Side-chain changes in a minibinder against a bacterial DUF3277 family protein

The site on this bacterial DUF3277 family protein posed a mixed chemical problem. Acidic side chains and glycine-rich loops lay beside nonpolar groups, so a binder had to satisfy charges and exposed backbone while also covering hydrophobic surface. All structures were computer models, and all binding effects were predicted from them rather than measured.

Target sequence: MGQVKTYNAKEVTIACGSHLVTGLADDSFVSMESGGDGITYKYGCDGEIARAVSPNNTLLIKVTLLQTSDSNSFFQKQHNIDMSPGGDGTFPIMVKDMRGGLLAQADQAWVTKPATRVRGKESNNNEWEIQTGEATMEE

Starting binder, 88 residues: SKKNRRIVRRTFKRIRRKLKKAPDPRKAFKRIVRREIGKVKNKRLRRRMFKAVREAMKRQKGRDLYLGAYLERIRRKAVAQEEADDNQ

Backbone model:
């Protein structure tokens, strides 16, 4: 259904609008899961031309930040705005490799829930889950 | 309230299920949403749920609102508003 690509945090950079994500935990991974809750059409059987299976074009992106990262404040702010009445805390997202090659891009992404505390080597870290709308992912 | 939050979750689950079965979910989206949210008896809750859908339609111009990710976002926003009301 979907695929998962996992990158060592040292291998990628992540931009959320004008905000460059910083403070990724050194022992962490950035995961990007293609797929999700897409709507699947079945092929017609009785002389119909088959309806195409609707591909899932969204990404679920997980990042782990040091507690001291300023990006925690950015993600928390965006989530708060998105949950407020009439608010829109969405942002474009771009994930690039260390050479600047585009790995993934979406015009809209949003933080789905408050950070989850995760154990790191030296301190607790914050895991953030970012859901996109329509996205492209480099193969 | 807790009951209202459950109604929102259940209603959007039905909408998603019906959209998965529709021959053309883009054409069916408004009809299915109107019918399922219209079943909600509490007037204030029903109005809030329609508002959440209208806001999503306004912001998502030309995008596929029938995709589960967008439906889930709409559901979460509606539930968050119910939680805010409970805290008042």
């Amino acid at each position: 259904m979907g695929q998962v690509k996992t990158y060592n945090a040292k291998e990628v950079t992540i931009a959320c609008g004008s905000h460059l994500v910083t403070g990724l935990a050194d022992d962490s991974f950035v995961s990007m899961e293609s797929g999700g809750d897409g709507i699947t059409y079945k092929y017609g059987c009785d002389g119909e031309i088959a309806r195409a299976v609707s591909p899932n074009n969204t990404l679920l992106i997980k990042v782990t930040l040091l507690q001291t990262s300023d990006s925690n404040s950015f993600f928390q702010k965006q989530h708060n705005i998105d949950m407020s009445p009439g608010g829109d805390g969405t942002f474009p997202i771009m994930v690039k490799d260390m050479r600047g090659g585009l790995l993934a891009q979406a015009d809209q992404a949003w933080v789905t829930k408050p950070a989850t505390r995760v154990r790191g080597k030296e301190s607790n870290n914050n895991e953030w889950e970012i859901q996109t709308g329509e996205a492209t992912m480099e193969e | 309230s807790k009951k209202n939050r459950r109604i929102v979750r259940r209603t959007f689950k039905r909408i998603r299920r019906k959209l998965k079965k529709a021959p053309d979910p883009r054409k069916a989206f408004k009809r299915i949403v109107r019918r399922e949210i219209g079943k909600v008896k509490n007037k204030r809750l029903r109005r809030r749920m329609f508002k959440a859908v209208r806001e999503a339609m306004k912001r998502q111009k030309g995008r596929d609102l029938y995709l589960g990710a967008y439906l889930e976002r709409i559901r979460r926003k509606a539930v968050a508003q119910e939680e805010a009301d409970d805290n008042q």

The starting binder laid its fourth helix across target Trp110, Asp82 and Met83, while its first two helices reached Asp37 and Ile39 of the target. Each candidate was compared with the parent sequence, meaning the best design up to that point. All changes were made in the binder.

Candidate 1. L19I altered a residue that grazed target Ile39, and Y70H replaced a tyrosine that hydrogen-bonded to target Gln108 and lay against Trp110 and Gly133. Predicted binding went down. No reliable pose emerged. The smaller, more polar histidine may have covered the tryptophan poorly, but the two changes could not be separated.

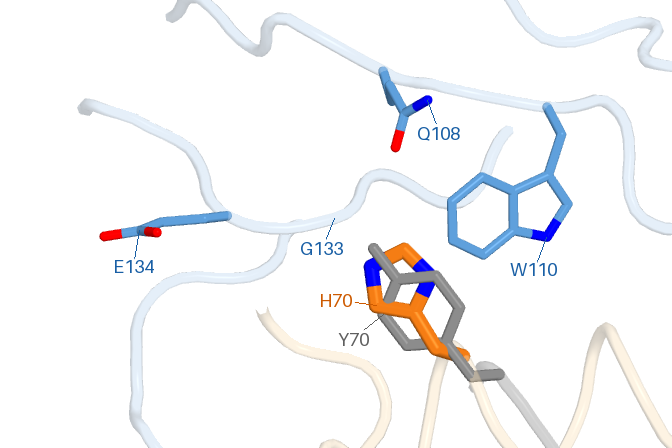
Y70H near target Gln108, Trp110, Gly133 and Glu134, with the old side chain gray, the new one orange and target residues blue. Here and below, any dashes link polar atoms that lie close in one sampled model; the description keeps to bonds found in a majority of the models.

Candidate 2. R16K shortened an arginine that formed a salt bridge with target Asp37, and Y70R removed the ring beside target Trp110. The predicted direction for binding was downward. The binder could not be placed with confidence. Lysine preserved the charge at position 16, so losing the aromatic ring was a plausible, though unproven, cause.

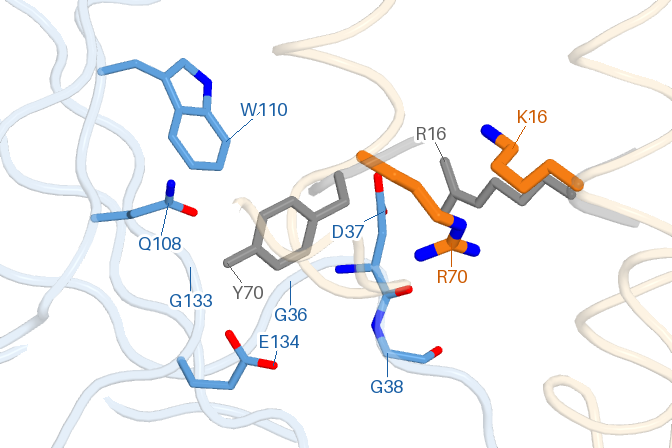
Y70R and R16K, overlaid on the parent pose, near target Asp37, Gln108 and Trp110.

Candidate 3. L67K and Q81L replaced residues in light contact with the target, Leu67 with its Asp37, Thr58 and Glu134, and Gln81 with its Pro85. With these changes, binding was likely to be poorer. The pose was uncertain, and such marginal original contacts did not explain the loss.

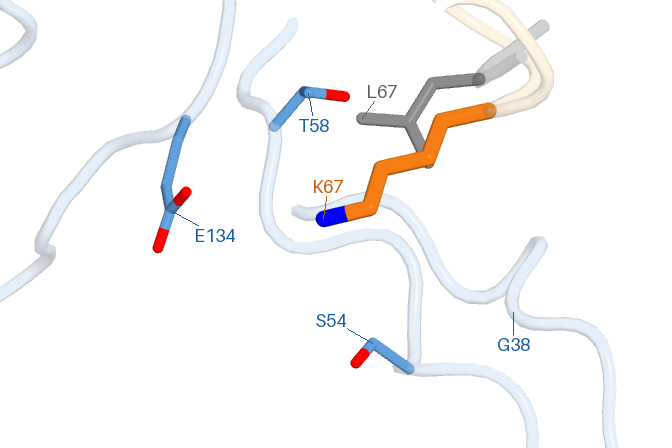
L67K near target Gly38, Ser54, Thr58 and Glu134.

Candidate 4. R59K was combined with R73F. Arg59 had paired with target Asp88 and hydrogen-bonded to the Gly86 backbone, while Arg73 had bridged to target Asp82 and Asp88 and rested on Trp110. The pair weakened predicted affinity. No dependable pose was found. Phenylalanine could not pair with the aspartates, which may have contributed.

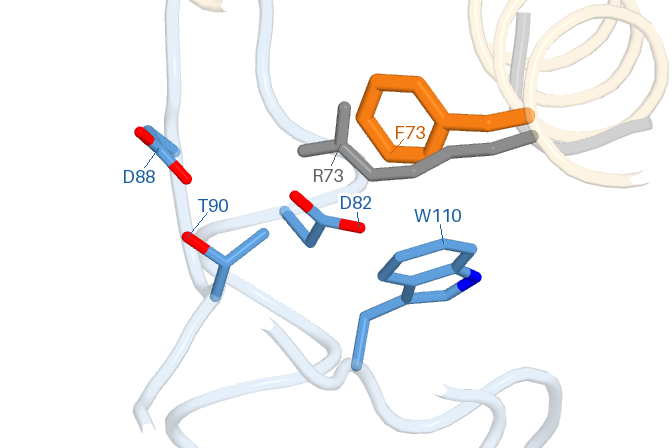
R73F, overlaid on the parent pose, near target Asp82, Asp88, Thr90 and Trp110.

Candidate 5. D64N replaced a loop aspartate whose negative charge sat close to that of target Glu134. Against the parent sequence, it likely won on binding. Asn64 hydrogen-bonded to that glutamate, the pose shifted, and binder Arg63 stopped packing against target Gln108. An amide of similar size probably turned a repulsion into a favorable contact. This candidate became the parent sequence.

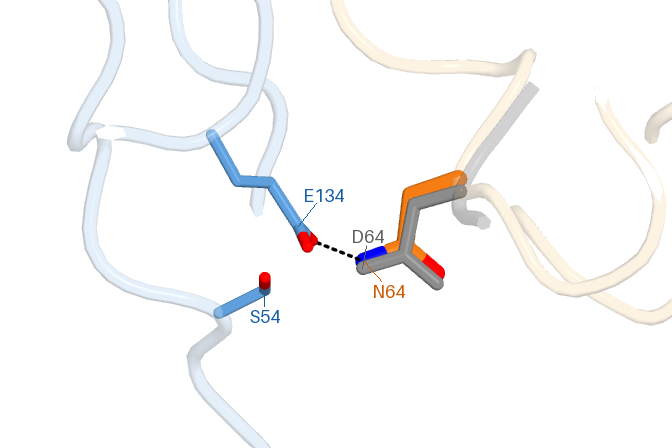
D64N near target Ser54 and Glu134.

Candidate 6. Y70F removed the hydroxyl from the tyrosine bonded to target Gln108, and K77R replaced a lysine that hydrogen-bonded to the backbone of target Asp82 and Gly87. Predicted binding fell sharply. The model gave no trustworthy pose. Both changes were conservative, and either the missing hydroxyl or the bulkier cation could have been responsible.

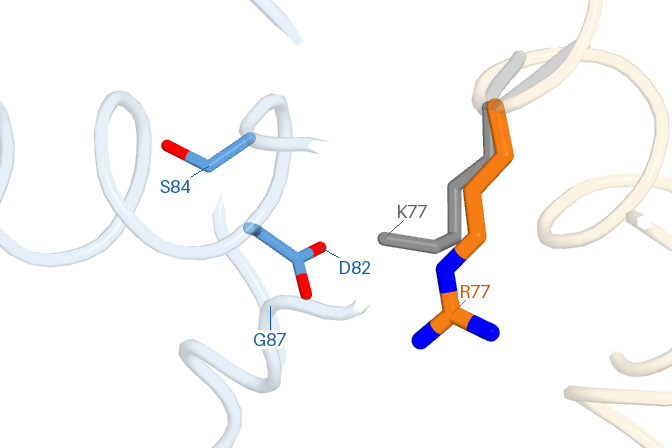
K77R, overlaid on the parent pose, near target Asp82, Ser84 and Gly87.

Candidate 7. K77R, at the lysine bonded to the target's Asp82 and Gly87 backbone, was paired with Q81W, at the glutamine that brushed target Pro85. The predicted direction was steeply upward. Arg77 kept the lysine's bonds and added the backbone of target Ser84. Trp81 hydrogen-bonded to the target's Met83 backbone and packed against Ser84 and Pro85. Elsewhere, binder Leu67 settled against target Glu134, and binder Arg16 lost its salt bridge. Guanidinium and indole groups both donate hydrogen bonds, which probably suited this loop's exposed carbonyls. Both changes were carried forward, and the result cast suspicion on Y70F in candidate 6.

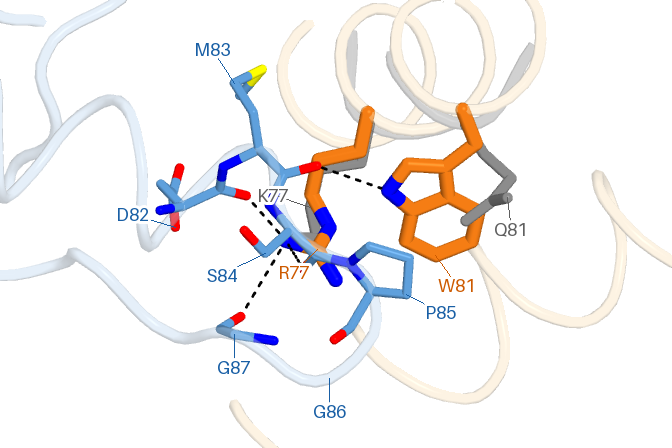
K77R and Q81W beside the target segment from Asp82 to Gly87.

Candidate 8. P23M altered a loop proline that just reached target Lys42, and R77L replaced the arginine bonded to the backbone of target Asp82, Ser84 and Gly87. Binding was expected to be much poorer. No clear pose resulted. A leucine side chain cannot donate hydrogen bonds, although losing the proline's rigidity may also have mattered.

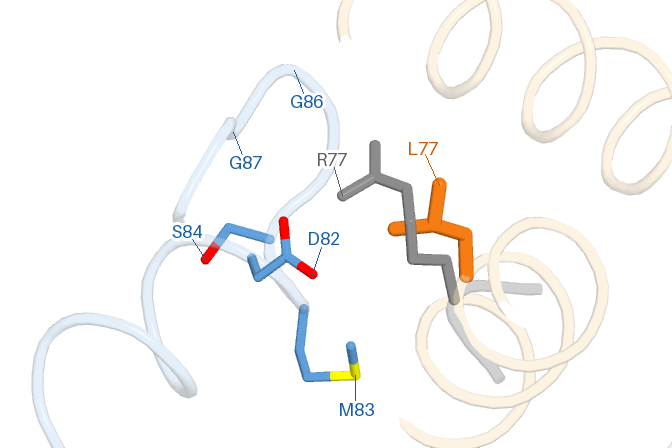
R77L, overlaid on the parent pose, near target Asp82, Ser84 and Gly87.

Candidate 9. R63S and R73V replaced two arginines. Arg63 had paired with target Asp107 and hydrogen-bonded to Gln108, while Arg73 had engaged target Asp82, Asp88 and Trp110. The changes greatly weakened predicted affinity. The binder's placement became unreliable, possibly because the short, neutral replacements left the aspartates without partners.

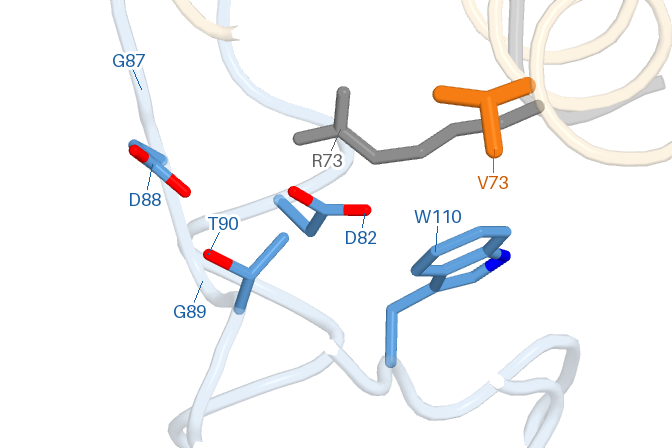
R73V, overlaid on the parent pose, near target Asp82, Asp88 and Trp110.

Candidate 10. G68S added a side chain to a glycine whose backbone hydrogen-bonded to target Asp37. R76Q replaced an arginine that lay against target Thr112 and bonded to its backbone. This candidate likely lost to the parent sequence by a wide margin. Ser68 only grazed target Asp37, whereas Gln76 kept the Thr112 bond and packed against target Met83. Binder Arg63 lost its salt bridge, and Leu67 no longer packed against target Glu134. The serine may have crowded a close backbone approach, but its effect was not isolated.

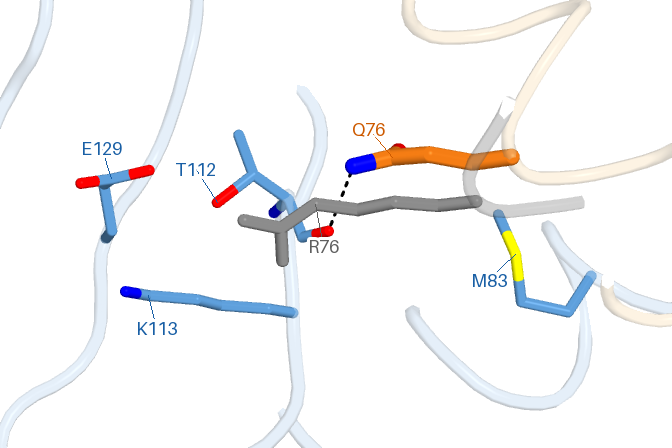
R76Q near target Met83, Thr112, Lys113 and Glu129.

Candidate 11. E55T and R59K altered two third-helix residues that hydrogen-bonded to the backbone of target Gly86, with Arg59 also resting on target Asp88. Predicted binding dropped steeply. No pose could be assigned with confidence. Disturbing both contacts together may have released this helix from the target loop.

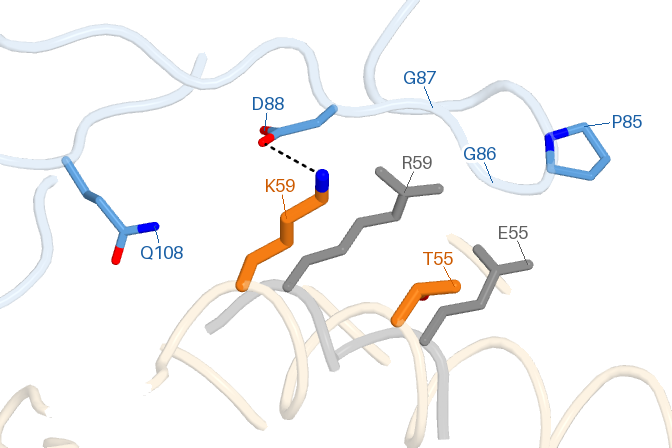
R59K and E55T near target Gly86, Gly87, Asp88 and Gln108.

Candidate 12. L67R replaced a leucine that now packed against target Asn56 and Glu134, and R77Y replaced the arginine bonded to the target's Asp82, Ser84 and Gly87 backbone. The predicted direction was strongly downward. The pose was again unresolved. Tyrosine probably could not reproduce the arginine's spread of hydrogen bonds, and a cation near target Glu134 brought no evident rescue.

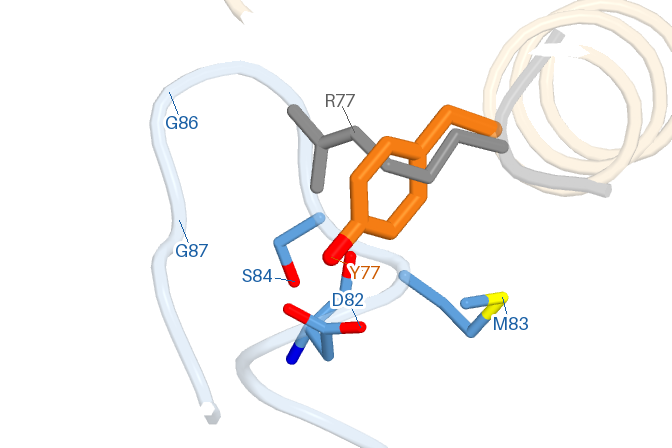
R77Y, overlaid on the parent pose, near target Asp82, Ser84 and Gly87.

Candidate 13. Y66D and L67Q changed neighboring loop residues, Tyr66 lying against target Ile39 and Leu67 against target Asn56 and Glu134. Binding was likely to be far poorer. Asp66 made no lasting contact, Gln67 merely brushed target Thr58, and binder Tyr70 lost its bond to target Gln108. The loop appeared to need nonpolar bulk, and an added carboxylate may have been unwelcome on this acidic surface.

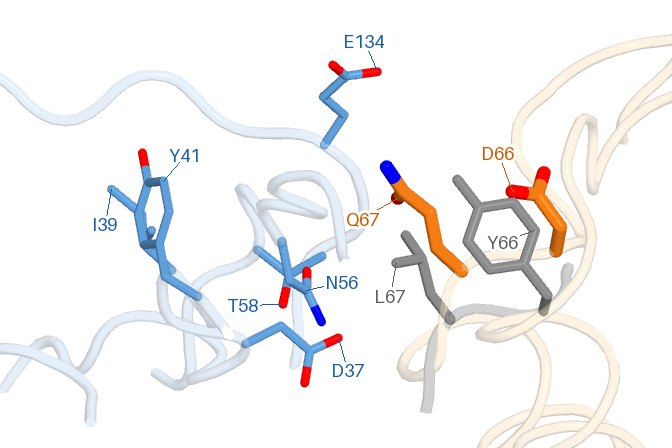
L67Q and Y66D near target Asp37, Ile39, Asn56, Thr58 and Glu134.

Candidate 14. W81V alone replaced the tryptophan that bonded to the target's Met83 backbone and covered Ser84 and Pro85. It markedly weakened predicted affinity. Val81 had no stable contact with the target. Binder Arg77 gained a salt bridge to target Asp82, but binder Glu55 and Arg63 lost their links to target Gly86 and Asp107, respectively. This single change isolated the tryptophan's importance, probably reflecting its reach, broad face and ring NH.

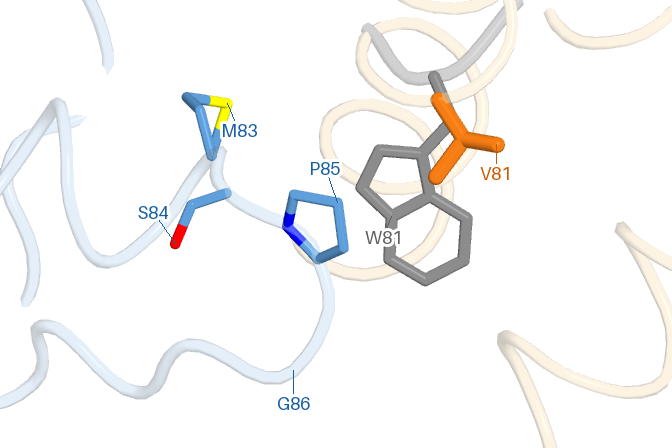
W81V near target Met83, Ser84, Pro85 and Gly86.

Candidate 15. E55F replaced the glutamate bonded to the target's Gly86 backbone, and R63Y replaced the arginine engaging target Asp107 and Gln108. Against the parent sequence, the pair likely lost heavily on binding. No convincing pose was obtained. Aromatic rings may have been poor substitutes for flexible polar groups at one or both positions.

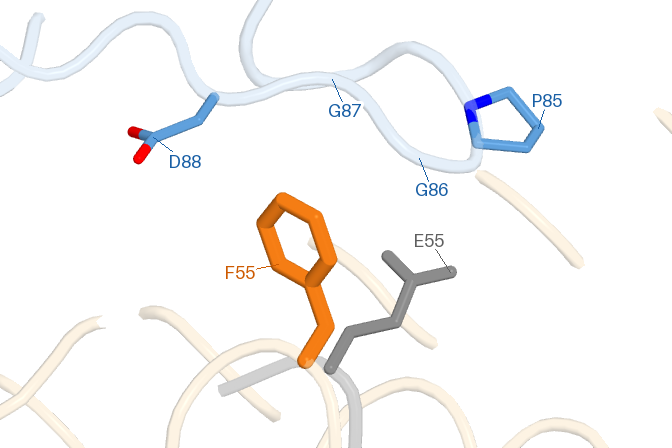
E55F near target Pro85, Gly86, Gly87 and Asp88.

Candidate 16. R59Q replaced the arginine touching target Gly86 and Asp88, and G62S replaced a loop glycine with no persistent target contact. Predicted binding went up. Gln59 bonded to the target's Gly87 backbone, packed against Asp88 and reached Gln108 through its own backbone. Ser62 hydrogen-bonded to target Glu134. Binder Lys61 also engaged target Gln108 and Arg77 paired with target Asp82, while Arg63 lost its salt bridge. Neutral hydrogen-bonding groups seemed to suit this region, although the credit could not be divided. Both changes entered the parent sequence.

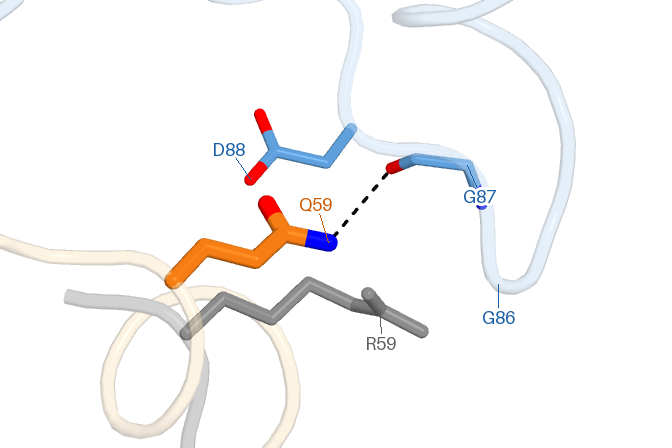
R59Q near target Gly86, Gly87 and Asp88.

Candidate 17. L65F and A78L enlarged two residues that had no steady contact with the target. The predicted direction for binding was upward. Neither new side chain gained such a contact, but binder Leu19 and Pro25 packed against target Ile39, and binder Lys20 against target Gly38. Binder Arg77 lost its salt bridge. Direct contacts did not explain the gain, which may have come from altered packing within the binder. Both changes were retained.

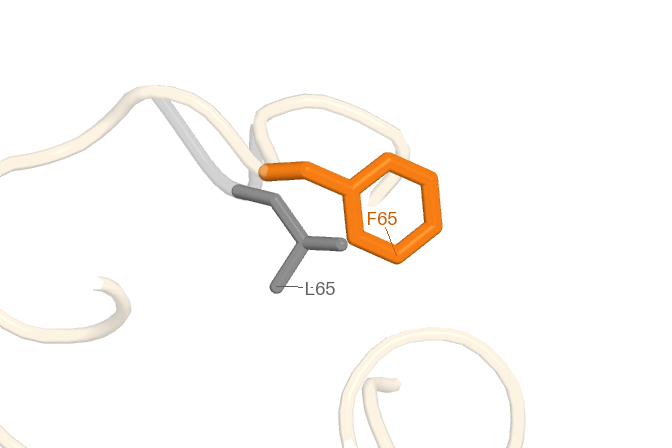
L65F, with no target residue close enough to be drawn.

Candidate 18. N64R replaced the asparagine that bonded to and lay against target Glu134, and R73L replaced the arginine on target Asp82 and Trp110. Binding was expected to be considerably poorer. No reliable pose remained. As with phenylalanine and valine at position 73, leucine could offer packing but no charge, though here too a second change clouded the cause.

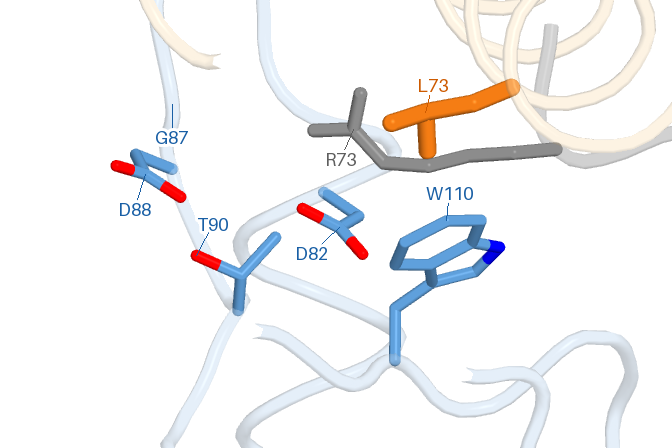
R73L near target Asp82, Asp88, Thr90 and Trp110.

Candidate 19. N64K replaced the asparagine at target Glu134, and A69F enlarged an alanine nestled against target Thr58, Trp110 and Gln131. The pair substantially weakened predicted affinity. Lys64 touched the glutamate without hydrogen-bonding to it, and Phe69 extended to target Gly36, Asp37 and Gly38. The pose shifted. Binder Tyr66 and Arg77 gained contacts, but Lys20 and Pro25 lost packing along target residues 38 to 40. The ring may have wedged the partners out of alignment despite touching more of the target.

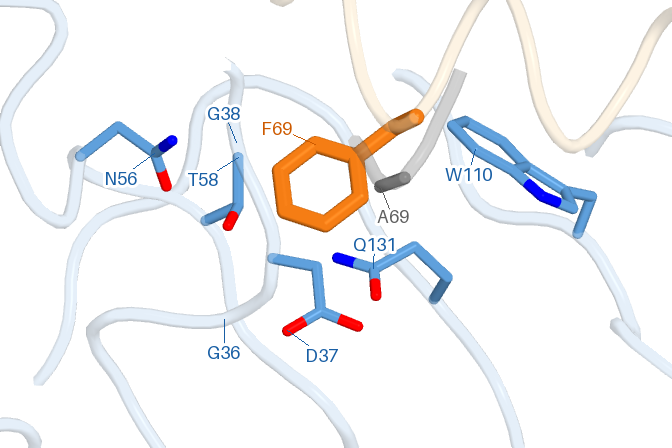
A69F near target Gly36, Asp37, Gly38, Thr58, Trp110 and Gln131.

Candidate 17 was the best design overall, carrying R59Q, G62S, D64N, L65F, K77R, A78L and Q81W. Its interface was modelled with confidence, and its predicted binding was far better than that of the starting binder.

Final sequence: SKKNRRIVRRTFKRIRRKLKKAPDPRKAFKRIVRREIGKVKNKRLRRRMFKAVREAMKQQKSRNFYLGAYLERIRRRLVAWEEADDNQ

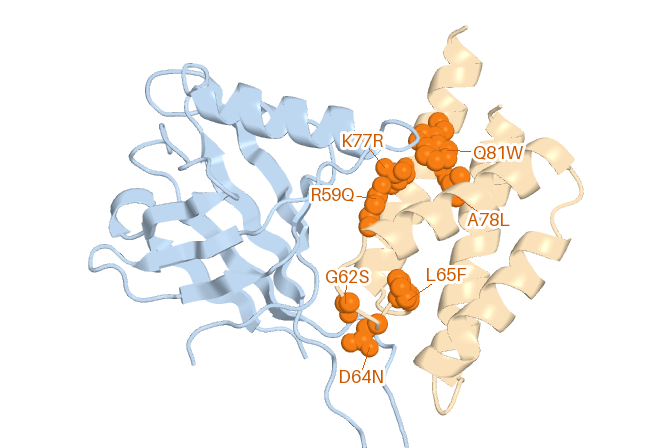
The final complex, with the target pale blue, the binder pale orange and side chains that differ from the start as orange spheres.

Overall, the predictions favored an interface centered on the binder's fourth helix. Around target Trp110, they favored a small residue at binder position 69, tyrosine at 70 and arginine at 73, which also paired with target Asp82. Along the target's Asp82 to Gly87 stretch, they favored long hydrogen-bond donors, namely arginine at 77 and tryptophan at 81. Near target Glu134, neutral donors such as Asn64 and Ser62 fared well. Binder Glu55 and Gln59 supplied polar contacts to the target's glycine-rich loop, Tyr66 and Leu67 supplied packing, and Gly68 allowed a close approach to target Asp37.

The predictions argued against a negative charge beside target Glu134 and against shrinking binder Trp81 to valine, the two points tested by single changes. Paired changes suggested, less firmly, avoiding nonpolar replacements at binder positions 73 and 77, added bulk at 68 and 69, polar replacements at 66 and 67, and the loss of Tyr70.